Side-chain choices in an antibody Fv against FliW

The starting design is an antibody Fv that sits on FliW, a flagellar assembly factor from Bacillaceae, mainly through CDR-H3 and the VL loops.

Starting design: VH: EVQLVESGGGLVQPGGSLRLSCAASGFTIGDYGMNWVRQAPGKGLEWVGEIESKDFDGTTHYAESVKGRFTISRDDSKNSLYLQMNSLKTEDTAVYYCARGTEGVAYLGNPEYRKFPWGQGTTVTVSS VL: DIVMTQTPLSLSVTPGQPASISCKSSQSLSEFLGDLFFNWVLQKPGQSPQRLIYEVSKRDSGVPDRFSGSGSGTDFTLKISRVEAEDVGVYYCMQNAFFLTFGQGTKLEIK

Target: MNIKTRYHEEIEVSKEDIIYFGSGIPGFPEDKEFINLPLGMDSSFSILQSINNEELGFVIAEPFSFFKEYEFDLDESVITQLKIKDKTDIIIYSIVTLGDSLATSTVNLQAPIIINKRESLGKQAILNTDKYHTKHVLATKKQMGQEG

Predicted complex (target, then binder):
Amino acid sequence: MNIKTRYHEEIEVSKEDIIYFGSGIPGFPEDKEFINLPLGMDSSFSILQSINNEELGFVIAEPFSFFKEYEFDLDESVITQLKIKDKTDIIIYSIVTLGDSLATSTVNLQAPIIINKRESLGKQAILNTDKYHTKHVLATKKQMGQEG
Amino acid sequence: EVQLVESGGGLVQPGGSLRLSCAASGFTIGDYGMNWVRQAPGKGLEWVGEIESKDFDGTTHYAESVKGRFTISRDDSKNSLYLQMNSLKTEDTAVYYCARGTEGVAYLGNPEYRKFPWGQGTTVTVSS
Amino acid sequence: DIVMTQTPLSLSVTPGQPASISCKSSQSLSEFLGDLFFNWVLQKPGQSPQRLIYEVSKRDSGVPDRFSGSGSGTDFTLKISRVEAEDVGVYYCMQNAFFLTFGQGTKLEIK
């Protein structure tokens, strides 16, 4: 099927690539079908694009690429809702808030996107911990100027 | 309606000082990054500096050409941005604009992310 | 610091004809989502600058569809499919991924 997207223009999607978010994403409860579209060739980023709303796409990152010690336990309710049977079923993304520059862009580590890739089910879950917050700086001076 | 109005420009001799103001309306100035941009007569746009939003502790950054001479500040109670210009040089002669940075957004369809408003400009002439 | 280089620096175009402006950045903007921070700005005669295109290819509100932006990494292009009299002005590419950097400007005039 073909869908219109804000960043990738019109693209062809197969039904197997559609991820169902039963409760939508907070703030967007009526948008329940999304697809993950890569950004660039070497980017750890992608767009979580609504199938039915071309104007709705979230910039997401693989959080482990930027926050090496990021870890958490999933609530049993999330495991049940997403029909998770095996740790290898799980993909984790974090929503990026684009600031007015890269230096002011942040990653929401408190509320990751949890996806069961086998069942094509997703949910934004809120973690029960004080360790992570909604605004972790994405690109520091070191990461942009690179010390290795 | 978002508006930015610069004032405080004028004629000044080299080595002198001026303070420019930018009054903001229609938004809370502390929630955004704010920029000063200048344009010398017959020339292109040149970034002067920025002040980050309160979420980033109002950190300032400057173009190399003005570093040490210019200071950007913000007064949240007056919803205003300032540019203090010291040790002025003839090459500082320009129209000075303030410009609001984009709002932080988690999704690409937010209309407020699309806005990058500019003021009308105020003219600074540094003449020997 | 990122240097933005525009070509050509001026264009004289017969009304109804296409125009194309190139902008090259001194380093790739594709790292860390930098492409999403690439813009085109138009300054019409006697006016303040106004953003025309953001996120490489997205037209600002009220911008006619004869304007289109494209590119990635280091190479970006603004195209006007059919130039009209109201398109006169100076066009700047601008990146805001790391501070603000402008190209030199391209002056568009009507023949």

Numbering runs sequentially along each chain. VH Y107 and L108 lie against a hydrophobic patch that includes target F28, I47 and F58, while VL F32, F37 and A97 gather around target L102. All structures are predicted, and each edit's effect is judged from a computed score for the interface, not from measurement.

1. Problem: What happens when two glycines grow, in VH G33->L + G101->L? Solution: The variant is far inferior to the starting design by the score. Both glycines graze target D100, and with the leucines the Fv cannot be placed reliably. Crowding beside that aspartate is plausible, though neither edit is tested alone.

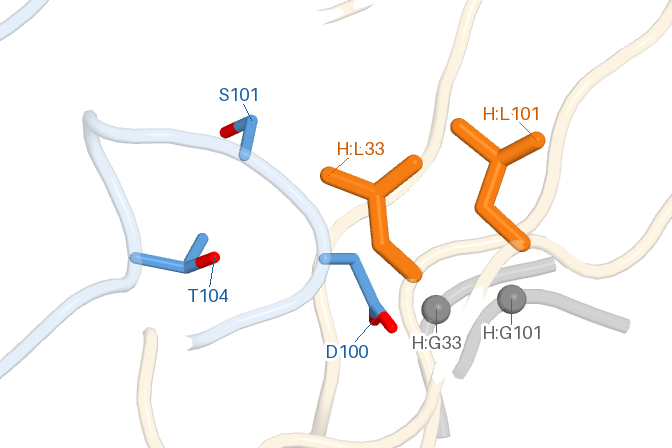
VH G33->L + G101->L near target D100, S101 and T104, with old side chains gray, new ones orange and target residues blue. Here and below, any dashes link polar atoms that lie close in one sampled model; some don't hold up in repeat predictions, and the text doesn't count them.

2. Problem: How does CDR-L3 respond to VL N96->L + A97->S? Solution: This is a much poorer predicted binder than the start. VL N96 hydrogen-bonds to the backbone of target D100, while VL A97 rests on target L102 and pairs with its backbone. Leucine has no polar side chain and serine is less suited to a greasy neighbour, but without a dependable pose either explanation is tentative.

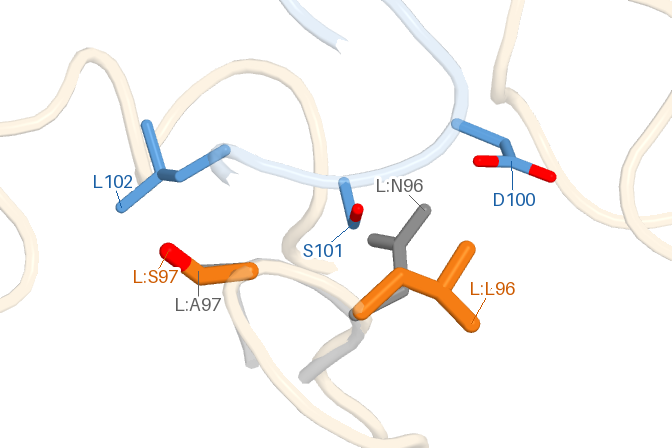
VL N96->L + A97->S laid onto the earlier pose, beside target D100, S101 and L102.

3. Problem: What should we expect of VH D55->R + G104->T? Solution: By the score it is far inferior to the start. VH D55 forms a salt bridge with target K135, and VH G104 skims target T97, L98 and G99. The variant's placement is uncertain. Arginine may repel the lysine, or branched threonine may distort CDR-H3.

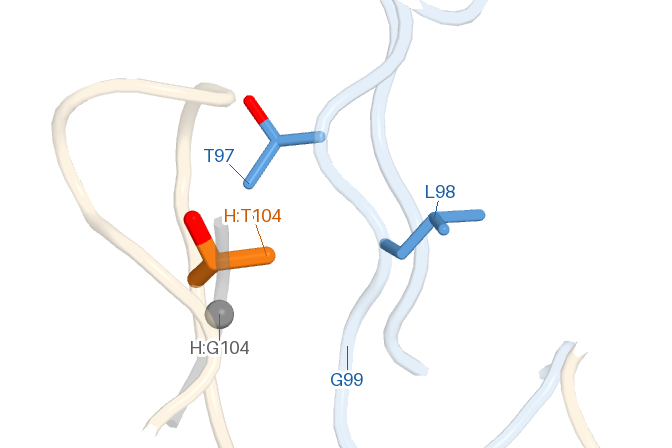
VH G104->T laid onto the earlier pose, beside target T97, L98 and G99.

4. Problem: Suppose one ring grows and another goes, in VH F56->W + Y113->G. What follows? Solution: The variant is about level with the start. VH F56 touches target T104, and tryptophan also reaches target T106 and V137. VH position 113 has no lasting contact either way. The broader contact brings no net gain, so neither edit is kept.

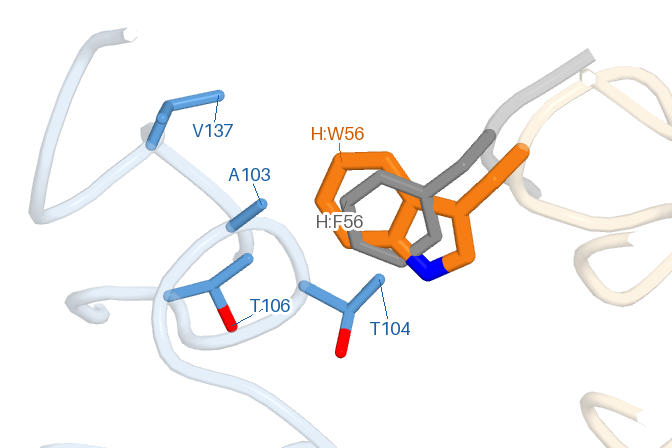
VH F56->W with target A103, T104, T106 and V137.

5. Problem: Where does VH G101->D + L108->A lead? Solution: It gives a far poorer predicted binder than the start. VH L108 lies against target I47 and V59, with backbone hydrogen bonds to target R6 and G57. Alanine probably cannot fill that space, and the new aspartate could repel target D100. No trustworthy pose emerges to separate these possibilities.

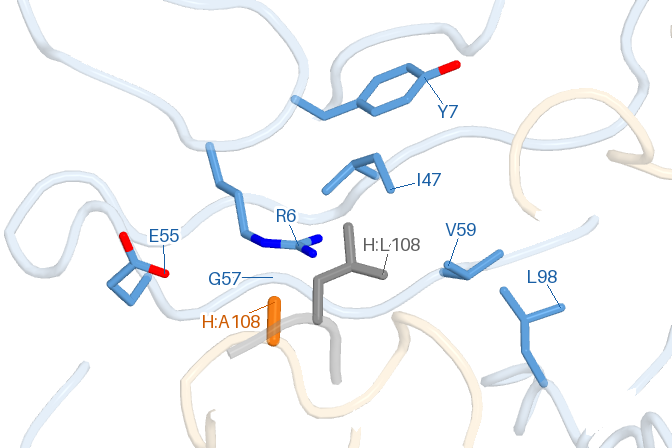
VH L108->A among target R6, I47, G57 and V59.

6. Problem: What does VH G104->F do by itself? Solution: It is superior to the start by the score. Where glycine only brushes the target loop, phenylalanine settles against target G99, D100 and T104, and VL L36 gains contact with target L39. The flat ring seems to cover surface that glycine leaves unused. This becomes the best design so far.

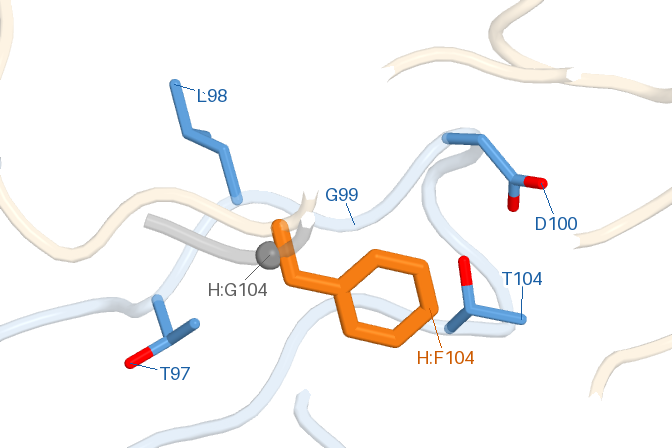
VH G104->F with target G99, D100 and T104.

7. Problem: With that ring carried forward, how does VH Y107->R + R114->G fare? Solution: It is far inferior by the score. The new arginine meets target F28, L56 and F58 just as tyrosine does, but a charge probably suits this oily patch poorly. Glycine gives up the faint contact of VH R114 with target L98 and G99. Other contacts shift too, with VL F37 leaving target L98 and VH Y113 arriving there, so the cause is not isolated.

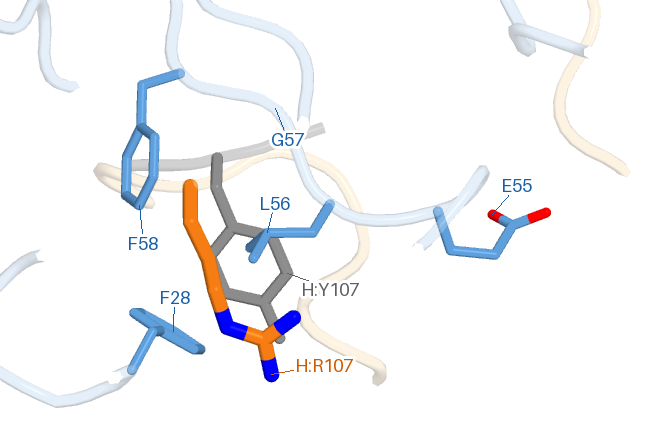
VH Y107->R against target F28, L56 and F58.

8. Problem: What comes of adding two hydroxyls, in VL F98->Y + F99->Y? Solution: The result is a poorer predicted binder than the best design so far. VL Y98 keeps target L102 and M144 but loses Q146, while VL Y99 keeps target Q146 but loses K141. The hydroxyls may shift how the rings sit, and contacts gained elsewhere apparently do not compensate.

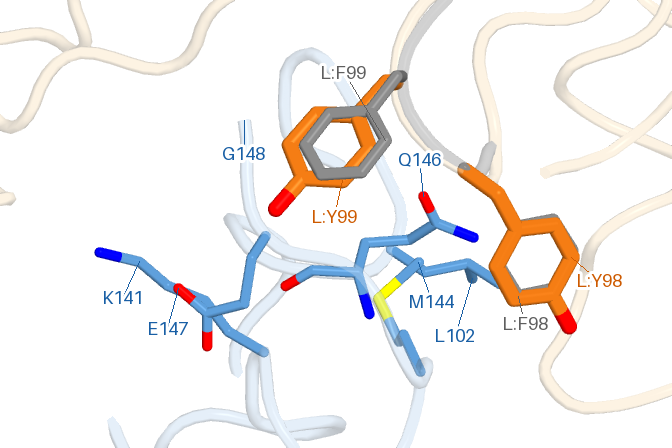
VL F98->Y + F99->Y with target L102, K141, M144 and Q146.

9. Problem: What about editing both chains, with VH Y107->R + VL F98->S? Solution: The score marks it as far inferior. One ring is taken from target F28, L56 and F58, the other from target L102, M144 and Q146, and the complex has no reliable arrangement. Both variants with VH R107 fare badly, which suggests a preference for the aromatic residue, although each carries a second edit.

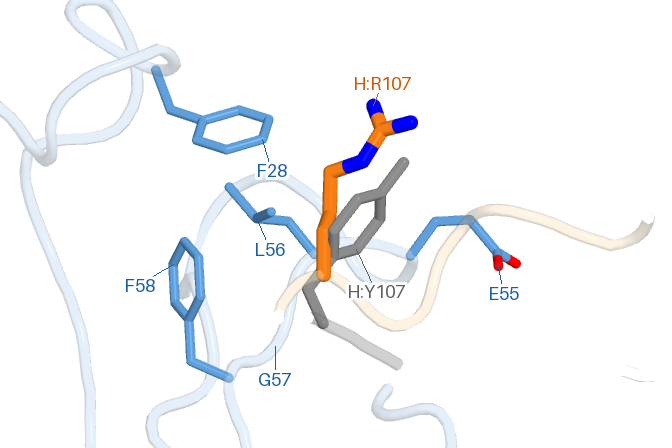
VH Y107->R beside target F28, L56 and F58.

10. Problem: How much does it matter to swap a methyl for a hydroxyl, in VH V105->T? Solution: This is a much poorer predicted binder. VH V105 leans on target L98 and shares a backbone hydrogen bond with it, whereas the variant cannot be positioned with confidence. Lost hydrophobic contact may matter in this particular sequence, but the contacts do not explain so large a drop.

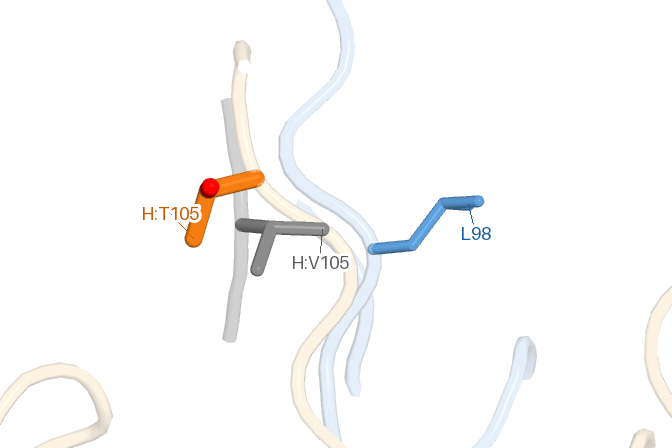
VH V105->T next to target L98.

11. Problem: In CDR-L2, what is the effect of VL K58->V? Solution: The variant is far inferior by the score. The lysine lies along target R6 and hydrogen-bonds to its backbone. Valine is short and lacks the amino group, so it probably does neither job, though its pose is too uncertain to tell.

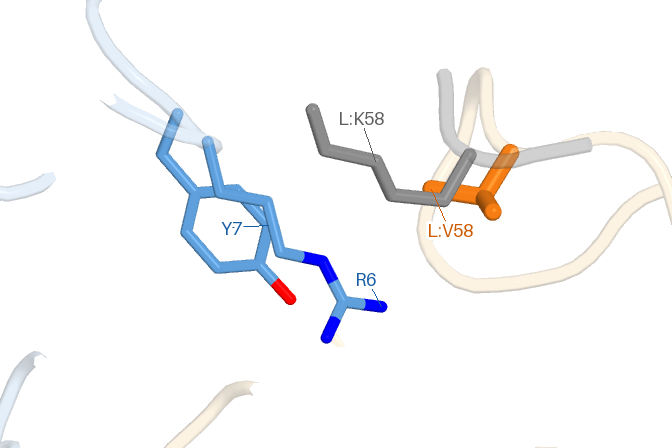
VL K58->V with target R6 and Y7.

12. Problem: And in CDR-L1, what of VL L29->F? Solution: Predicted binding is essentially unchanged. Neither side chain holds a steady contact with FliW here, which fits the outcome. The leucine stays.

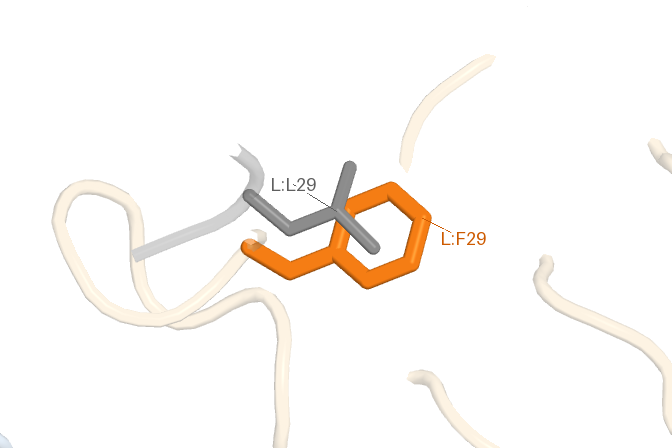
VL L29->F, with no target residue near enough to draw.

13. Problem: How would you rank VH D55->T + VL F37->R? Solution: It is a far poorer predicted binder than the best design so far. VH D55 now only grazes target K135, but VL F37 nestles against target L98, D100, S101 and L102. Putting a charge near those leucines is the likelier cause, although the edits are paired and yield no credible pose.

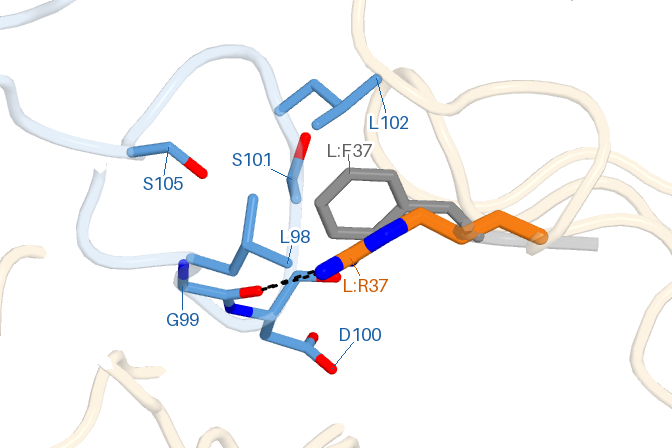
VL F37->R among target L98, D100, S101 and L102.

14. Problem: What does VL F99->Y do on its own? Solution: It roughly ties with the best design so far. The ring keeps target K141 and lets go of target Q146, and the edit is not retained. The decline in variant 8 therefore seems to come from VL F98->Y or from the two tyrosines together.

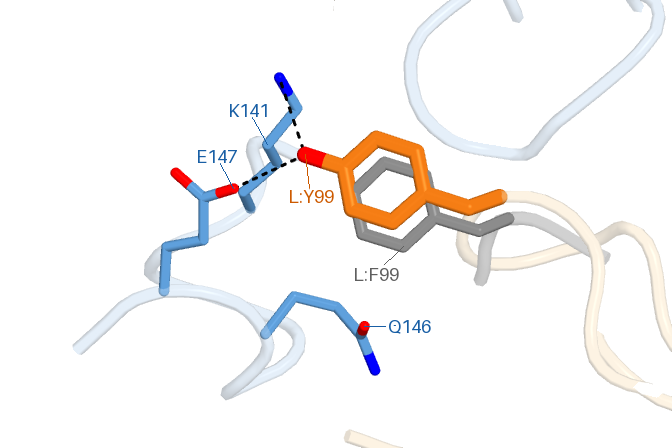
VL F99->Y with target K141, Q146 and E147.

15. Problem: What happens when two side chains shrink, in VL F32->G + N96->T? Solution: The variant is a better predicted binder and becomes the best design so far. VL position 32 gives up target L102 and just brushes target L39. VL position 96 trades its hydrogen bond to target D100 for a light touch on D100 and S101. The gains lie elsewhere: VL E31 makes a backbone hydrogen bond to target S43, VL E55 forms a salt bridge with target R6, and VH L108 presses against that arginine. Some contacts disappear, including the hydrogen bond from VL Y54 to target R6. Glycine may let CDR-L1 resettle, but neither edit can take the credit alone.

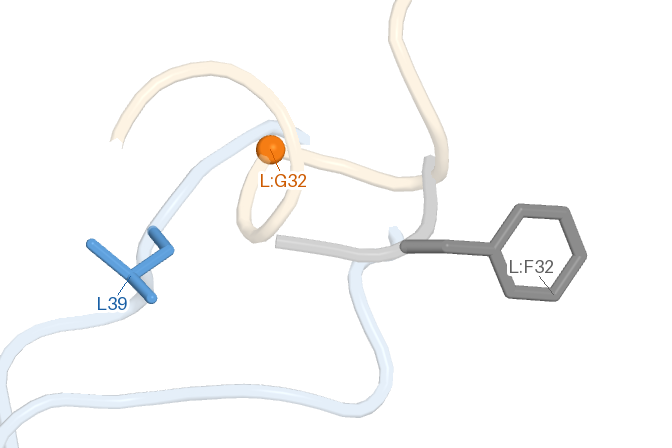
VL F32->G near target L39, with the old binder laid onto the new pose.

16. Problem: Keeping both edits, what does the charge reversal VL D35->R bring? Solution: It is inferior by the score. The aspartate has no stable target partner, while arginine hydrogen-bonds to the backbone of target L39. Meanwhile a salt bridge between VH D55 and target K135 is lost. These contacts do not clearly account for the decline.

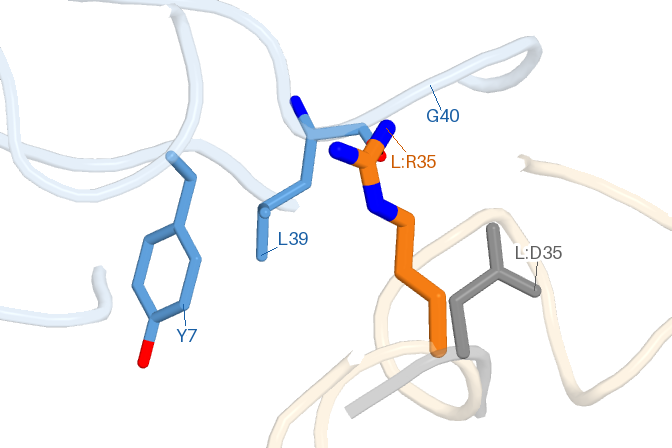
VL D35->R with target Y7, L39 and G40.

17. Problem: How does the pair VH V105->T + A106->D compare? Solution: It is superior by the score to the best design so far, and both edits are kept. VH T105 retains the backbone hydrogen bond with target L98 but loses valine's packing. VH D106, like alanine, only skims target F58, I95, V96 and T97. The salt bridge from VH D55 to target K135 goes here too, so it appears dispensable. The contacts leave the gain unexplained. Since threonine fares so badly in variant 10, its effect seems to depend on the neighbouring aspartate, the intervening VL edits, or both.

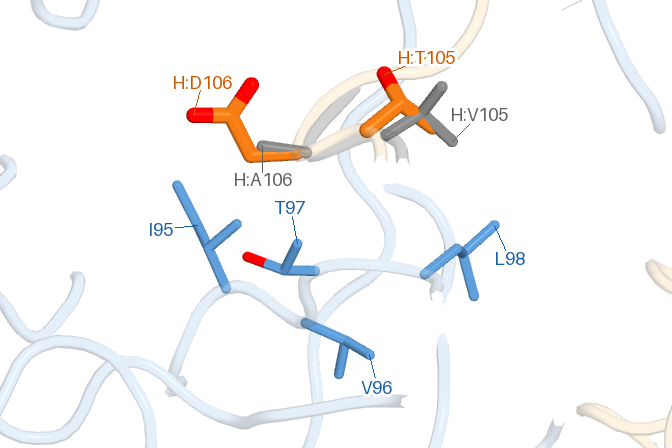
VH V105->T + A106->D with target I95, V96, T97 and L98.

Variant 17 is the best overall and a far better predicted binder than the start. It carries VH G104->F + V105->T + A106->D and VL F32->G + N96->T, and its interface is modelled with confidence.

Final design: VH: EVQLVESGGGLVQPGGSLRLSCAASGFTIGDYGMNWVRQAPGKGLEWVGEIESKDFDGTTHYAESVKGRFTISRDDSKNSLYLQMNSLKTEDTAVYYCARGTEFTDYLGNPEYRKFPWGQGTTVTVSS VL: DIVMTQTPLSLSVTPGQPASISCKSSQSLSEGLGDLFFNWVLQKPGQSPQRLIYEVSKRDSGVPDRFSGSGSGTDFTLKISRVEAEDVGVYYCMQTAFFLTFGQGTKLEIK

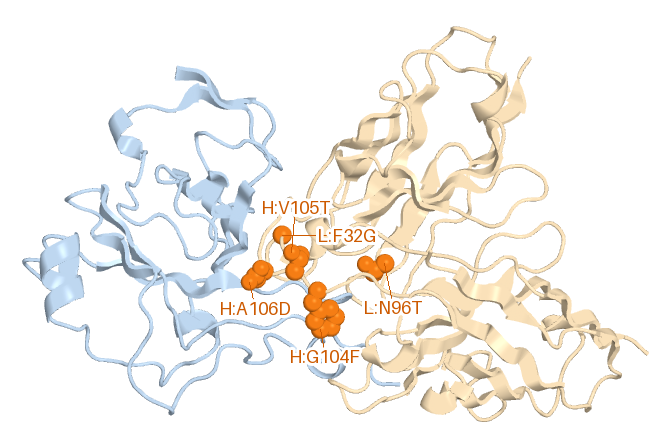
The whole final complex, with FliW pale blue, the Fv pale orange and side chains that differ from the start as orange spheres.

What, then, does FliW want from a binder? In CDR-H3, the predictions favor an aromatic ring at VH 104 over target G99 and T104, the only gain traced to a single edit. They also favor keeping aromatic VH Y107 on target F28, L56 and F58, and aliphatic VH L108 on target I47 and V59, alongside backbone hydrogen bonds to target G57 and L98.

In VL, they favor nonpolar F37 and A97 around target L102, phenylalanine at VL 98 against target M144 and Q146, and a long hydrogen-bond donor, VL K58, at target R6, with acidic VL E55 nearby. Glycine at VL 32 with threonine at VL 96, and threonine at VH 105 with aspartate at VH 106, are supported only as pairs.

The predictions disfavor valine at VL 58, arginine at VL 35, and threonine at VH 105 without its accompanying edits. With less certainty, because the edits come in pairs, they also disfavor charges in place of the aromatic contacts, a shortened VH L108, and larger residues at VH G33 and G101 beside target D100.